Minibinder mutations against a bacterial ChrR-like cupin domain-containing protein

The target is a ChrR-like cupin domain-containing protein from bacteria.

Target sequence: MSTNPPAGSVYVDVDAMEWQSTPFPGIRIKILFQEPDGEGFTALFQADPGAKLPLHRHLGVEQSYIIEGSLVDDEGVCTAGNFVWRHPGSVHEAHSPDGLLGIGIFQRPNEFLETDNDDDD

Starting binder sequence: SEEEREVERKLRRMLEFALENRPDDFERGIRAGLEGLGKSRKKAERRLKVFLLSVAMSGVSKFGMGAEEVDRMARRLANRERLERLLRRR

Backbone model:
Amino acid sequence: MSTNPPAGSVYVDVDAMEWQSTPFPGIRIKILFQEPDGEGFTALFQADPGAKLPLHRHLGVEQSYIIEGSLVDDEGVCTAGNFVWRHPGSVHEAHSPDGLLGIGIFQRPNEFLETDNDDDD
Amino acid sequence: SEEEREVERKLRRMLEFALENRPDDFERGIRAGLEGLGKSRKKAERRLKVFLLSVAMSGVSKFGMGAEEVDRMARRLANRERLERLLRRR
Repeated sequence: MSTNPPAGSVYVDVDAMEWQSTPFPGIRIKILFQEPDGEGFTALFQADPGAKLPLHRHLGVEQSYIIEGSLVDDEGVCTAGNFVWRHPGSVHEAHSPDGLLGIGIFQRPNEFLETDNDDDD
Repeated sequence: SEEEREVERKLRRMLEFALENRPDDFERGIRAGLEGLGKSRKKAERRLKVFLLSVAMSGVSKFGMGAEEVDRMARRLANRERLERLLRRR
């Protein structure tokens, strides 16, 4: 019988990938890994200066390593060479004043929320 | 127009994805939209946009889209008869 297992390593040529648009102005992604039978994924994120993620809840642990620039929320700043992660259930907005390049690792996709301070109500 | 037909096709694909993979989230999002229509069309559109952003994130490997496209989807979805029909689907 053939017991040749599948390759243990999958090498991703990130430079050969095209940036994929997102609904968030100024933010684009490259999906590096998608759980084959789950919701988890890992993506390279690139954000323009001033880009913003609106209010969202983390449904699982979210982890980020910042390669360039910074990621900011109401609790702090994660700069290049540093790491931040989010507890499941936590809620925040985030933005990048100077833009960023980073890796995001999601156990589950984020859930986006309506803001309470919408004056158009 | 061709652009509006493409927006509609993608919206239908996203709704089918949400119904198949996240039926409780689908129902909650559609109900939020209906409740929003009881207040104003703009409220419904914002709630539906939030729902669609969450669907897009859940299917991030399947759906690429820009910010204006999701706004158009929310406007198209903010229709009472359409939302009521969606709640009755299986």

Every structure and every change in binding described here is a prediction rather than a measurement.

The first candidate carries Ser54Asn in binder helix 3, and predicted affinity rises sharply. Asn keeps the serine's hydrogen bond to the backbone of target Phe112 and also packs against target Glu111 and Phe112. The larger polar side chain probably fits this loop more snugly, outweighing the loss of binder Arg28's salt bridge to target Glu111. This becomes the working design.

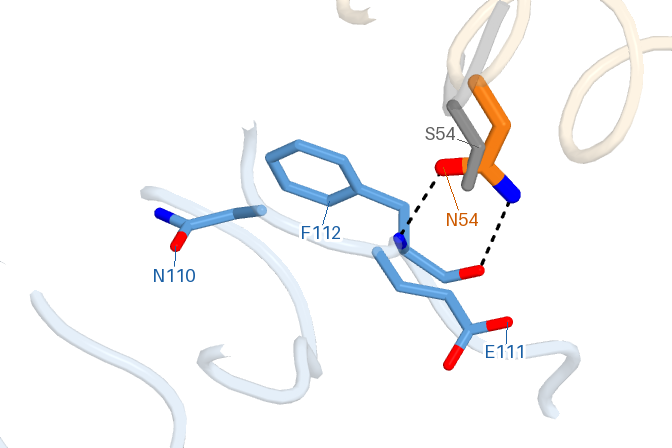
Ser54Asn, with the old side chain in gray, the new one in orange and target Asn110, Glu111 and Phe112 in blue. Dashes in these pictures mark polar contacts in a single prediction; the description keeps to bonds found in a majority of the models.

Arg46Leu, also in helix 3, comes out behind in the prediction. Arg pairs with target Asp120, whereas Leu finds no lasting contact, suggesting that the target's acidic tail prefers a positive charge. Binder Val60 also loses its backbone hydrogen bond to target Gln20. Arg46 stays.

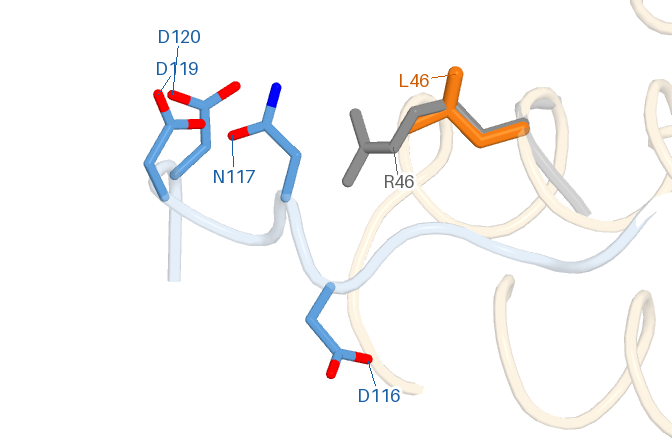
Arg46Leu with target Asp116, Asn117, Asp119 and Asp120.

With Val60Leu, in the loop after helix 3, predicted affinity holds about level. Leu keeps valine's contacts with target Ile31 and Phe41 and reaches Ile29, but gives up the backbone hydrogen bond to target Gln20. Gain and loss may cancel, and Val is retained.

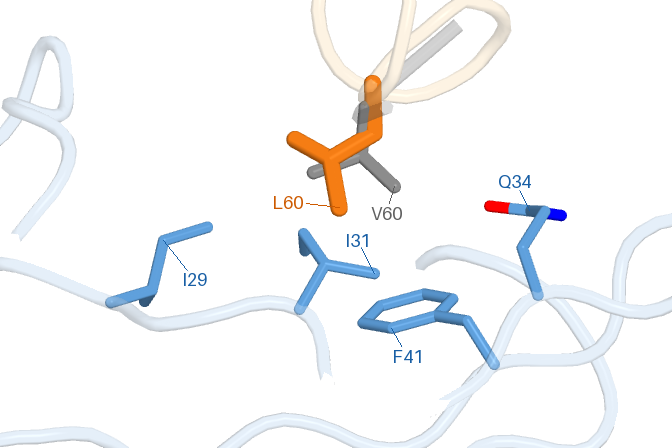
Val60Leu with target Ile29, Ile31, Gln34 and Phe41.

Combining Val50Arg in helix 3 with Val70Asp in helix 4 makes predicted affinity fall steeply. The valines rest against target Leu113 and Pro23, respectively, and the candidate cannot be placed reliably on the target. Putting charges at two nonpolar contacts is a plausible cause, and neither mutation is kept.

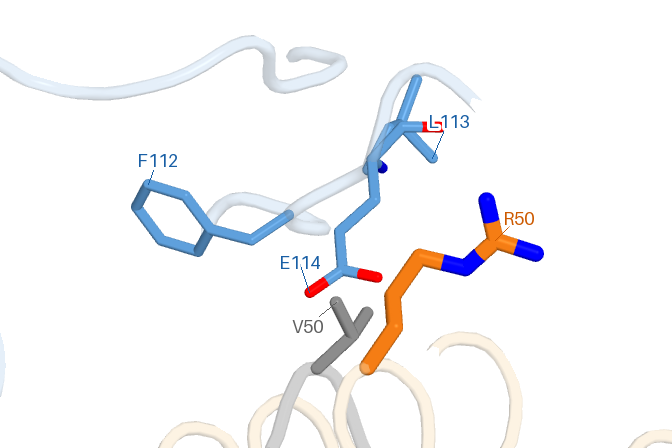
Val50Arg with target Phe112, Leu113 and Glu114.

Arg47Tyr and Asn54Trp, both in helix 3, together come out far behind in the prediction and are set aside. The resulting complex is too uncertain for its contacts to be read. Tyr cannot replace the arginine's salt bridge to target Glu114, and Trp may be too bulky for the asparagine's place beside target Phe112.

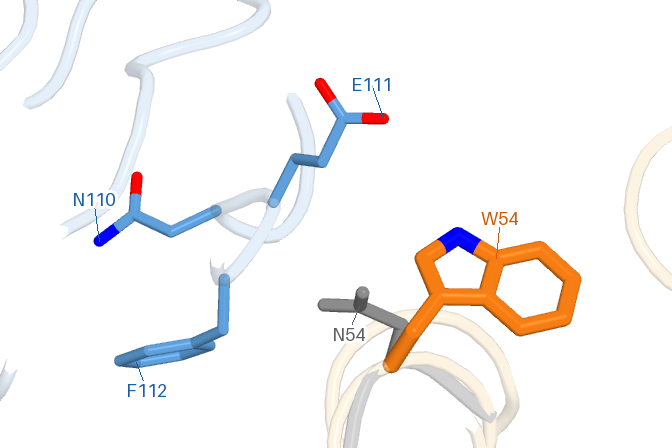
Asn54Trp, laid onto the earlier design's pose, with target Asn110, Glu111 and Phe112.

Met65Val, in the loop before helix 4, brings a large rise in predicted affinity. Met packs against target Pro23 and makes a backbone hydrogen bond with target Thr22, while Val only grazes them. However, binder Ala67 takes over the bond to Thr22, binder Ser61 hydrogen-bonds to target Gln34, and binder Met57 reaches target Phe24. The short, branched side chain seems to let its neighbors settle better, and it joins the working design.

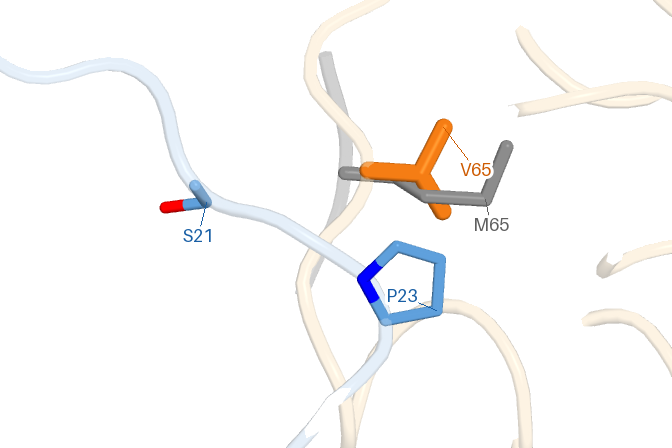
Met65Val with target Ser21 and Pro23.

Next door, Gly66Tyr sends predicted affinity far down. Tyr leans on target Ser21, which Gly hardly meets, but the backbone bond between binder Ala67 and target Thr22 disappears. The loop may need a conformation that glycine adopts more easily, and Gly remains.

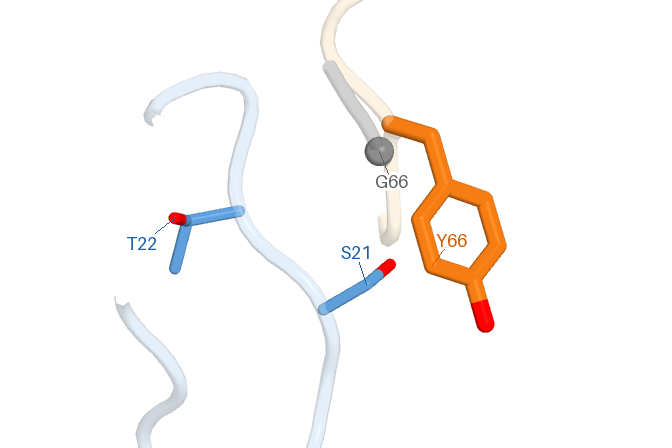
Gly66Tyr with target Ser21 and Thr22.

Predicted affinity falls when Val50Leu and Met57Tyr are made together in helix 3. Leu adds target Phe112 to valine's contacts, and Tyr trades target Phe24 for Phe41, Pro109 and Asn110. Binder Val70 meanwhile leaves target Pro23, so the added bulk may shift the binder away from that loop. The pair is dropped.

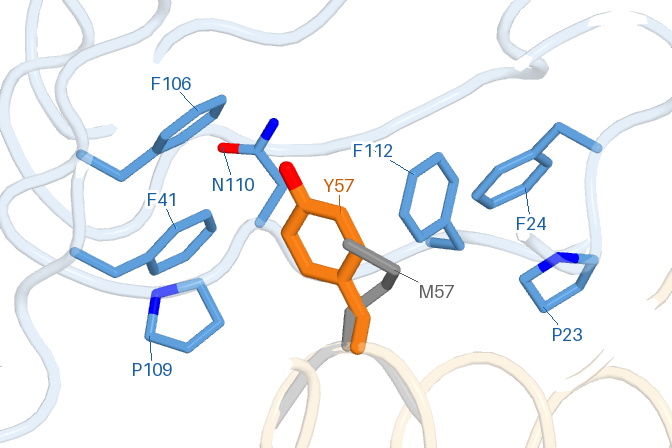
Met57Tyr with target Pro23, Phe24, Phe41, Phe106, Pro109, Asn110 and Phe112.

A candidate with Arg41Pro in helix 3 and Ser61Pro in the following loop comes out behind in the prediction. Position 41 has no stable target contact either way, though proline could disturb its helix. Pro61 loses the serine's hydrogen bond to target Gln34, and binder Val60 slips off target Phe41. Either mutation could be responsible, and neither goes forward.

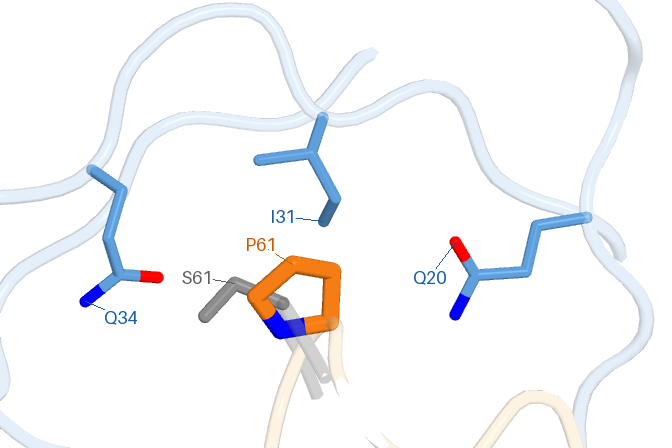
Ser61Pro with target Gln20, Ile31 and Gln34.

For Val50Arg with Val65Gly, predicted affinity falls heavily. Arg adds a hydrogen bond to the backbone of target Leu113, and Gly, like Val, makes little contact. Elsewhere, binder Arg47, Met57 and Ala67 lose their links to target Glu114, Phe24 and Thr22, respectively. Crowding by Arg, a looser loop, or both could explain this. Both valines stay.

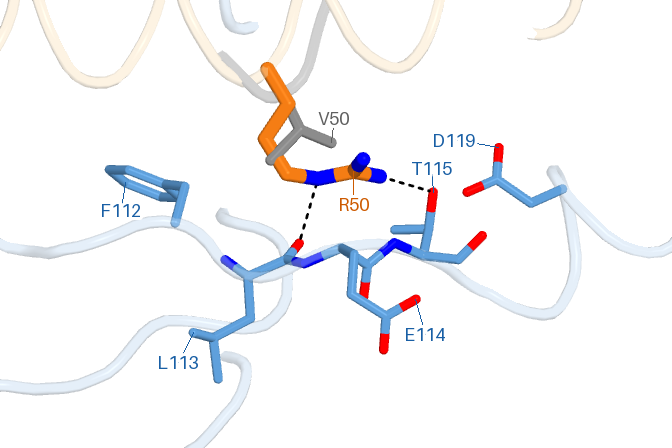
Val50Arg with target Phe112, Leu113, Glu114, Thr115 and Asp119.

Val60Leu paired with Val65Leu lands far behind in the prediction and is not adopted. Leu60 again reaches target Ile29. Leu65 resumes the contacts Met had with target Thr22 and Pro23, and binder Ser61 loses its hydrogen bond to target Gln34. Since Val60Leu alone is neutral in an earlier working design, Leu65 is the likelier cause.

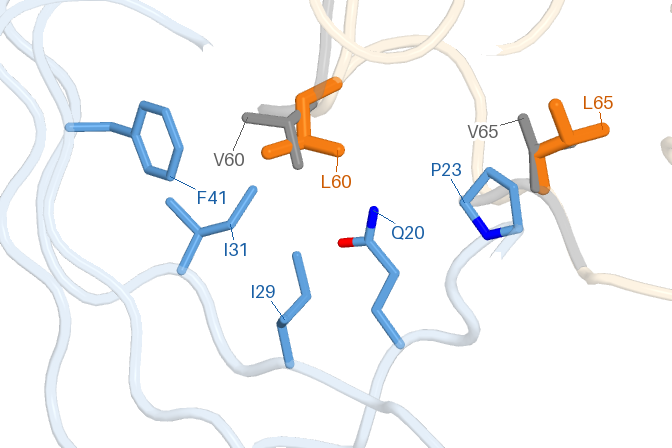
Val60Leu and Val65Leu with target Gln20, Pro23, Ile29, Ile31 and Phe41.

Arg47Lys leaves predicted affinity essentially unchanged. Both side chains form a salt bridge with target Glu114, so the positive charge appears to matter more than the group carrying it. The working design keeps Arg.

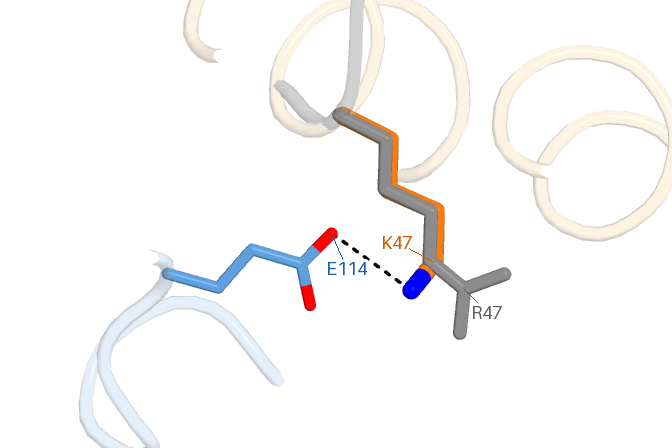
Arg47Lys with target Glu114.

With Arg47Pro and Val65Lys, predicted affinity falls sharply. Pro removes the salt bridge to target Glu114 and may kink helix 3. Lys only brushes the target, as Val does, but binder Val60 loses its bond to target Gln20 and binder Ser61 its packing against target Gln34. The two effects cannot be separated, and both mutations are discarded.

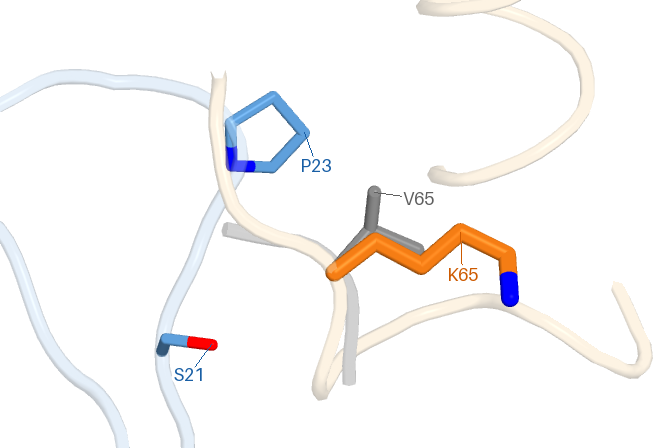
Val65Lys with target Ser21 and Pro23.

Ser61His comes out about even in the prediction. His still lies against target Gln34 without the serine's hydrogen bond, and binder Arg46 gains contact with target Asp118. That hydrogen bond therefore looks dispensable, though Ser is retained.

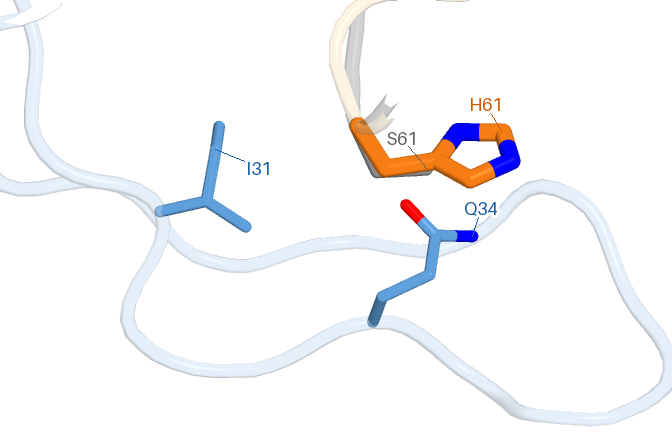
Ser61His with target Ile31 and Gln34.

Leu53Gln in helix 3 and Gly64Asp in the loop together come out ahead in the prediction. Gln gives up leucine's contact with target Phe112, stays against target Pro23 and Phe24, and hydrogen-bonds to the Pro23 backbone. Where Gly makes only slight contact, Asp packs against target Gln20 and bonds to both the backbone and side chain of target Ser21. Binder Ala56, Met57 and Ala67 also gain packing on this target loop. The new polar bonds may seat it more closely, though neither mutation can be credited alone. Both enter the working design.

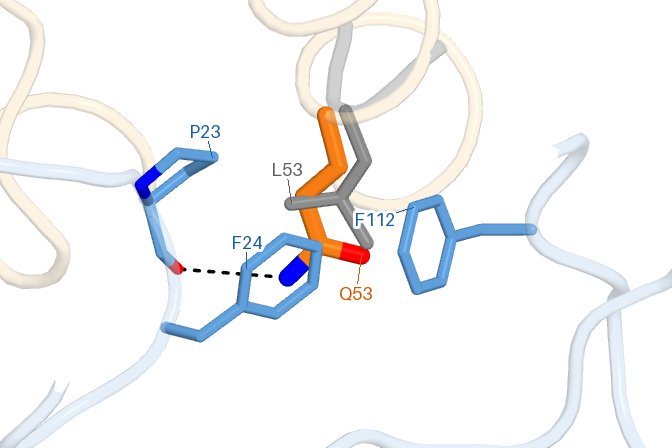
Leu53Gln with target Pro23, Phe24 and Phe112.

Arg46His with Asn54Glu lowers predicted affinity. His exchanges the arginine's salt bridges to target Asp118 and Asp120 for a hydrogen bond to Asp119. Glu preserves the bond to the backbone of target Phe112 but puts a negative charge near target Glu111. Both probably suit this acidic region less well, and neither is kept.

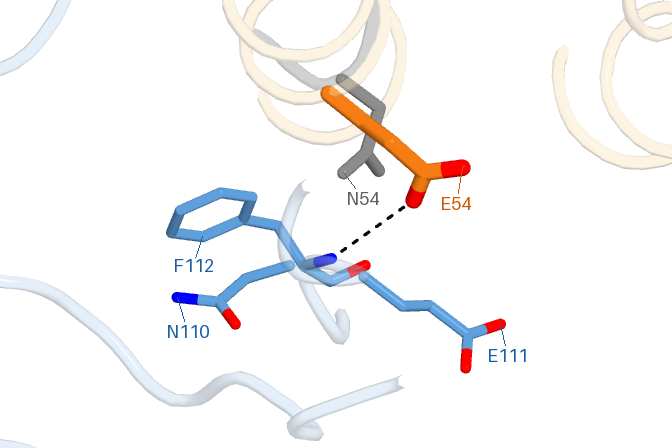
Asn54Glu with target Asn110, Glu111 and Phe112.

After Arg22Lys, in the loop before helix 2, predicted affinity is much the same. Lys maintains the salt bridge to target Glu39, and its closeness to the like charge of target Arg108 has no evident cost. Binder Met57 also leaves target Phe112. Arg22 stays.

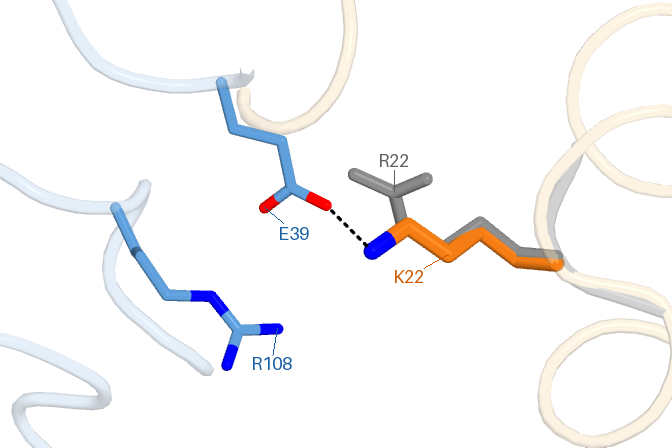
Arg22Lys with target Glu39 and Arg108.

The best design overall carries Leu53Gln, Ser54Asn, Gly64Asp and Met65Val. It comes out far ahead of the start in the prediction, with a confidently modelled interface.

Final binder sequence: SEEEREVERKLRRMLEFALENRPDDFERGIRAGLEGLGKSRKKAERRLKVFLQNVAMSGVSKFDVGAEEVDRMARRLANRERLERLLRRR

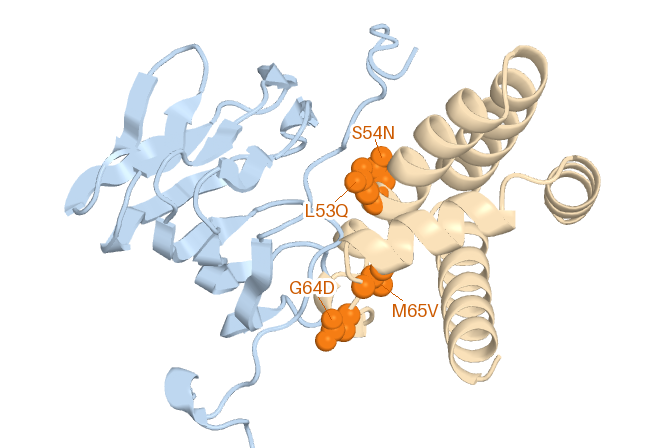
The final complex, with the target in pale blue, the binder in pale orange and the side chains that differ from the start as orange spheres.

Against this target, the predictions favor nonpolar side chains of modest size at the center of the interface: binder Val50 on target Phe112 and Leu113, binder Met57 among target Pro23, Phe24 and Phe112, Val or Leu at binder position 60 on target Ile31 and Phe41, and binder Val70 on target Pro23. They also favor polar groups that bond to the target's loop backbones, notably a neutral Asn at binder position 54 and the pairing of Gln53 with Asp64. The binder loop does best with Val65 and Gly66, which appear to support Ala67's backbone bond to target Thr22.

Around this center, the favored design has positive charges at binder positions 22, 46 and 47, facing target Glu39, the Asp118 and Asp120 pair, and Glu114, respectively, with Lys serving as well as Arg at 22 and 47. The predictions disfavor removing the charge at 46, long side chains at 65 and replacing Gly66 with Tyr. On the weaker evidence of paired mutations, they also argue against charge or extra bulk at the central helical contacts, acid near target Glu111, and proline in helix 3 or the loop after it.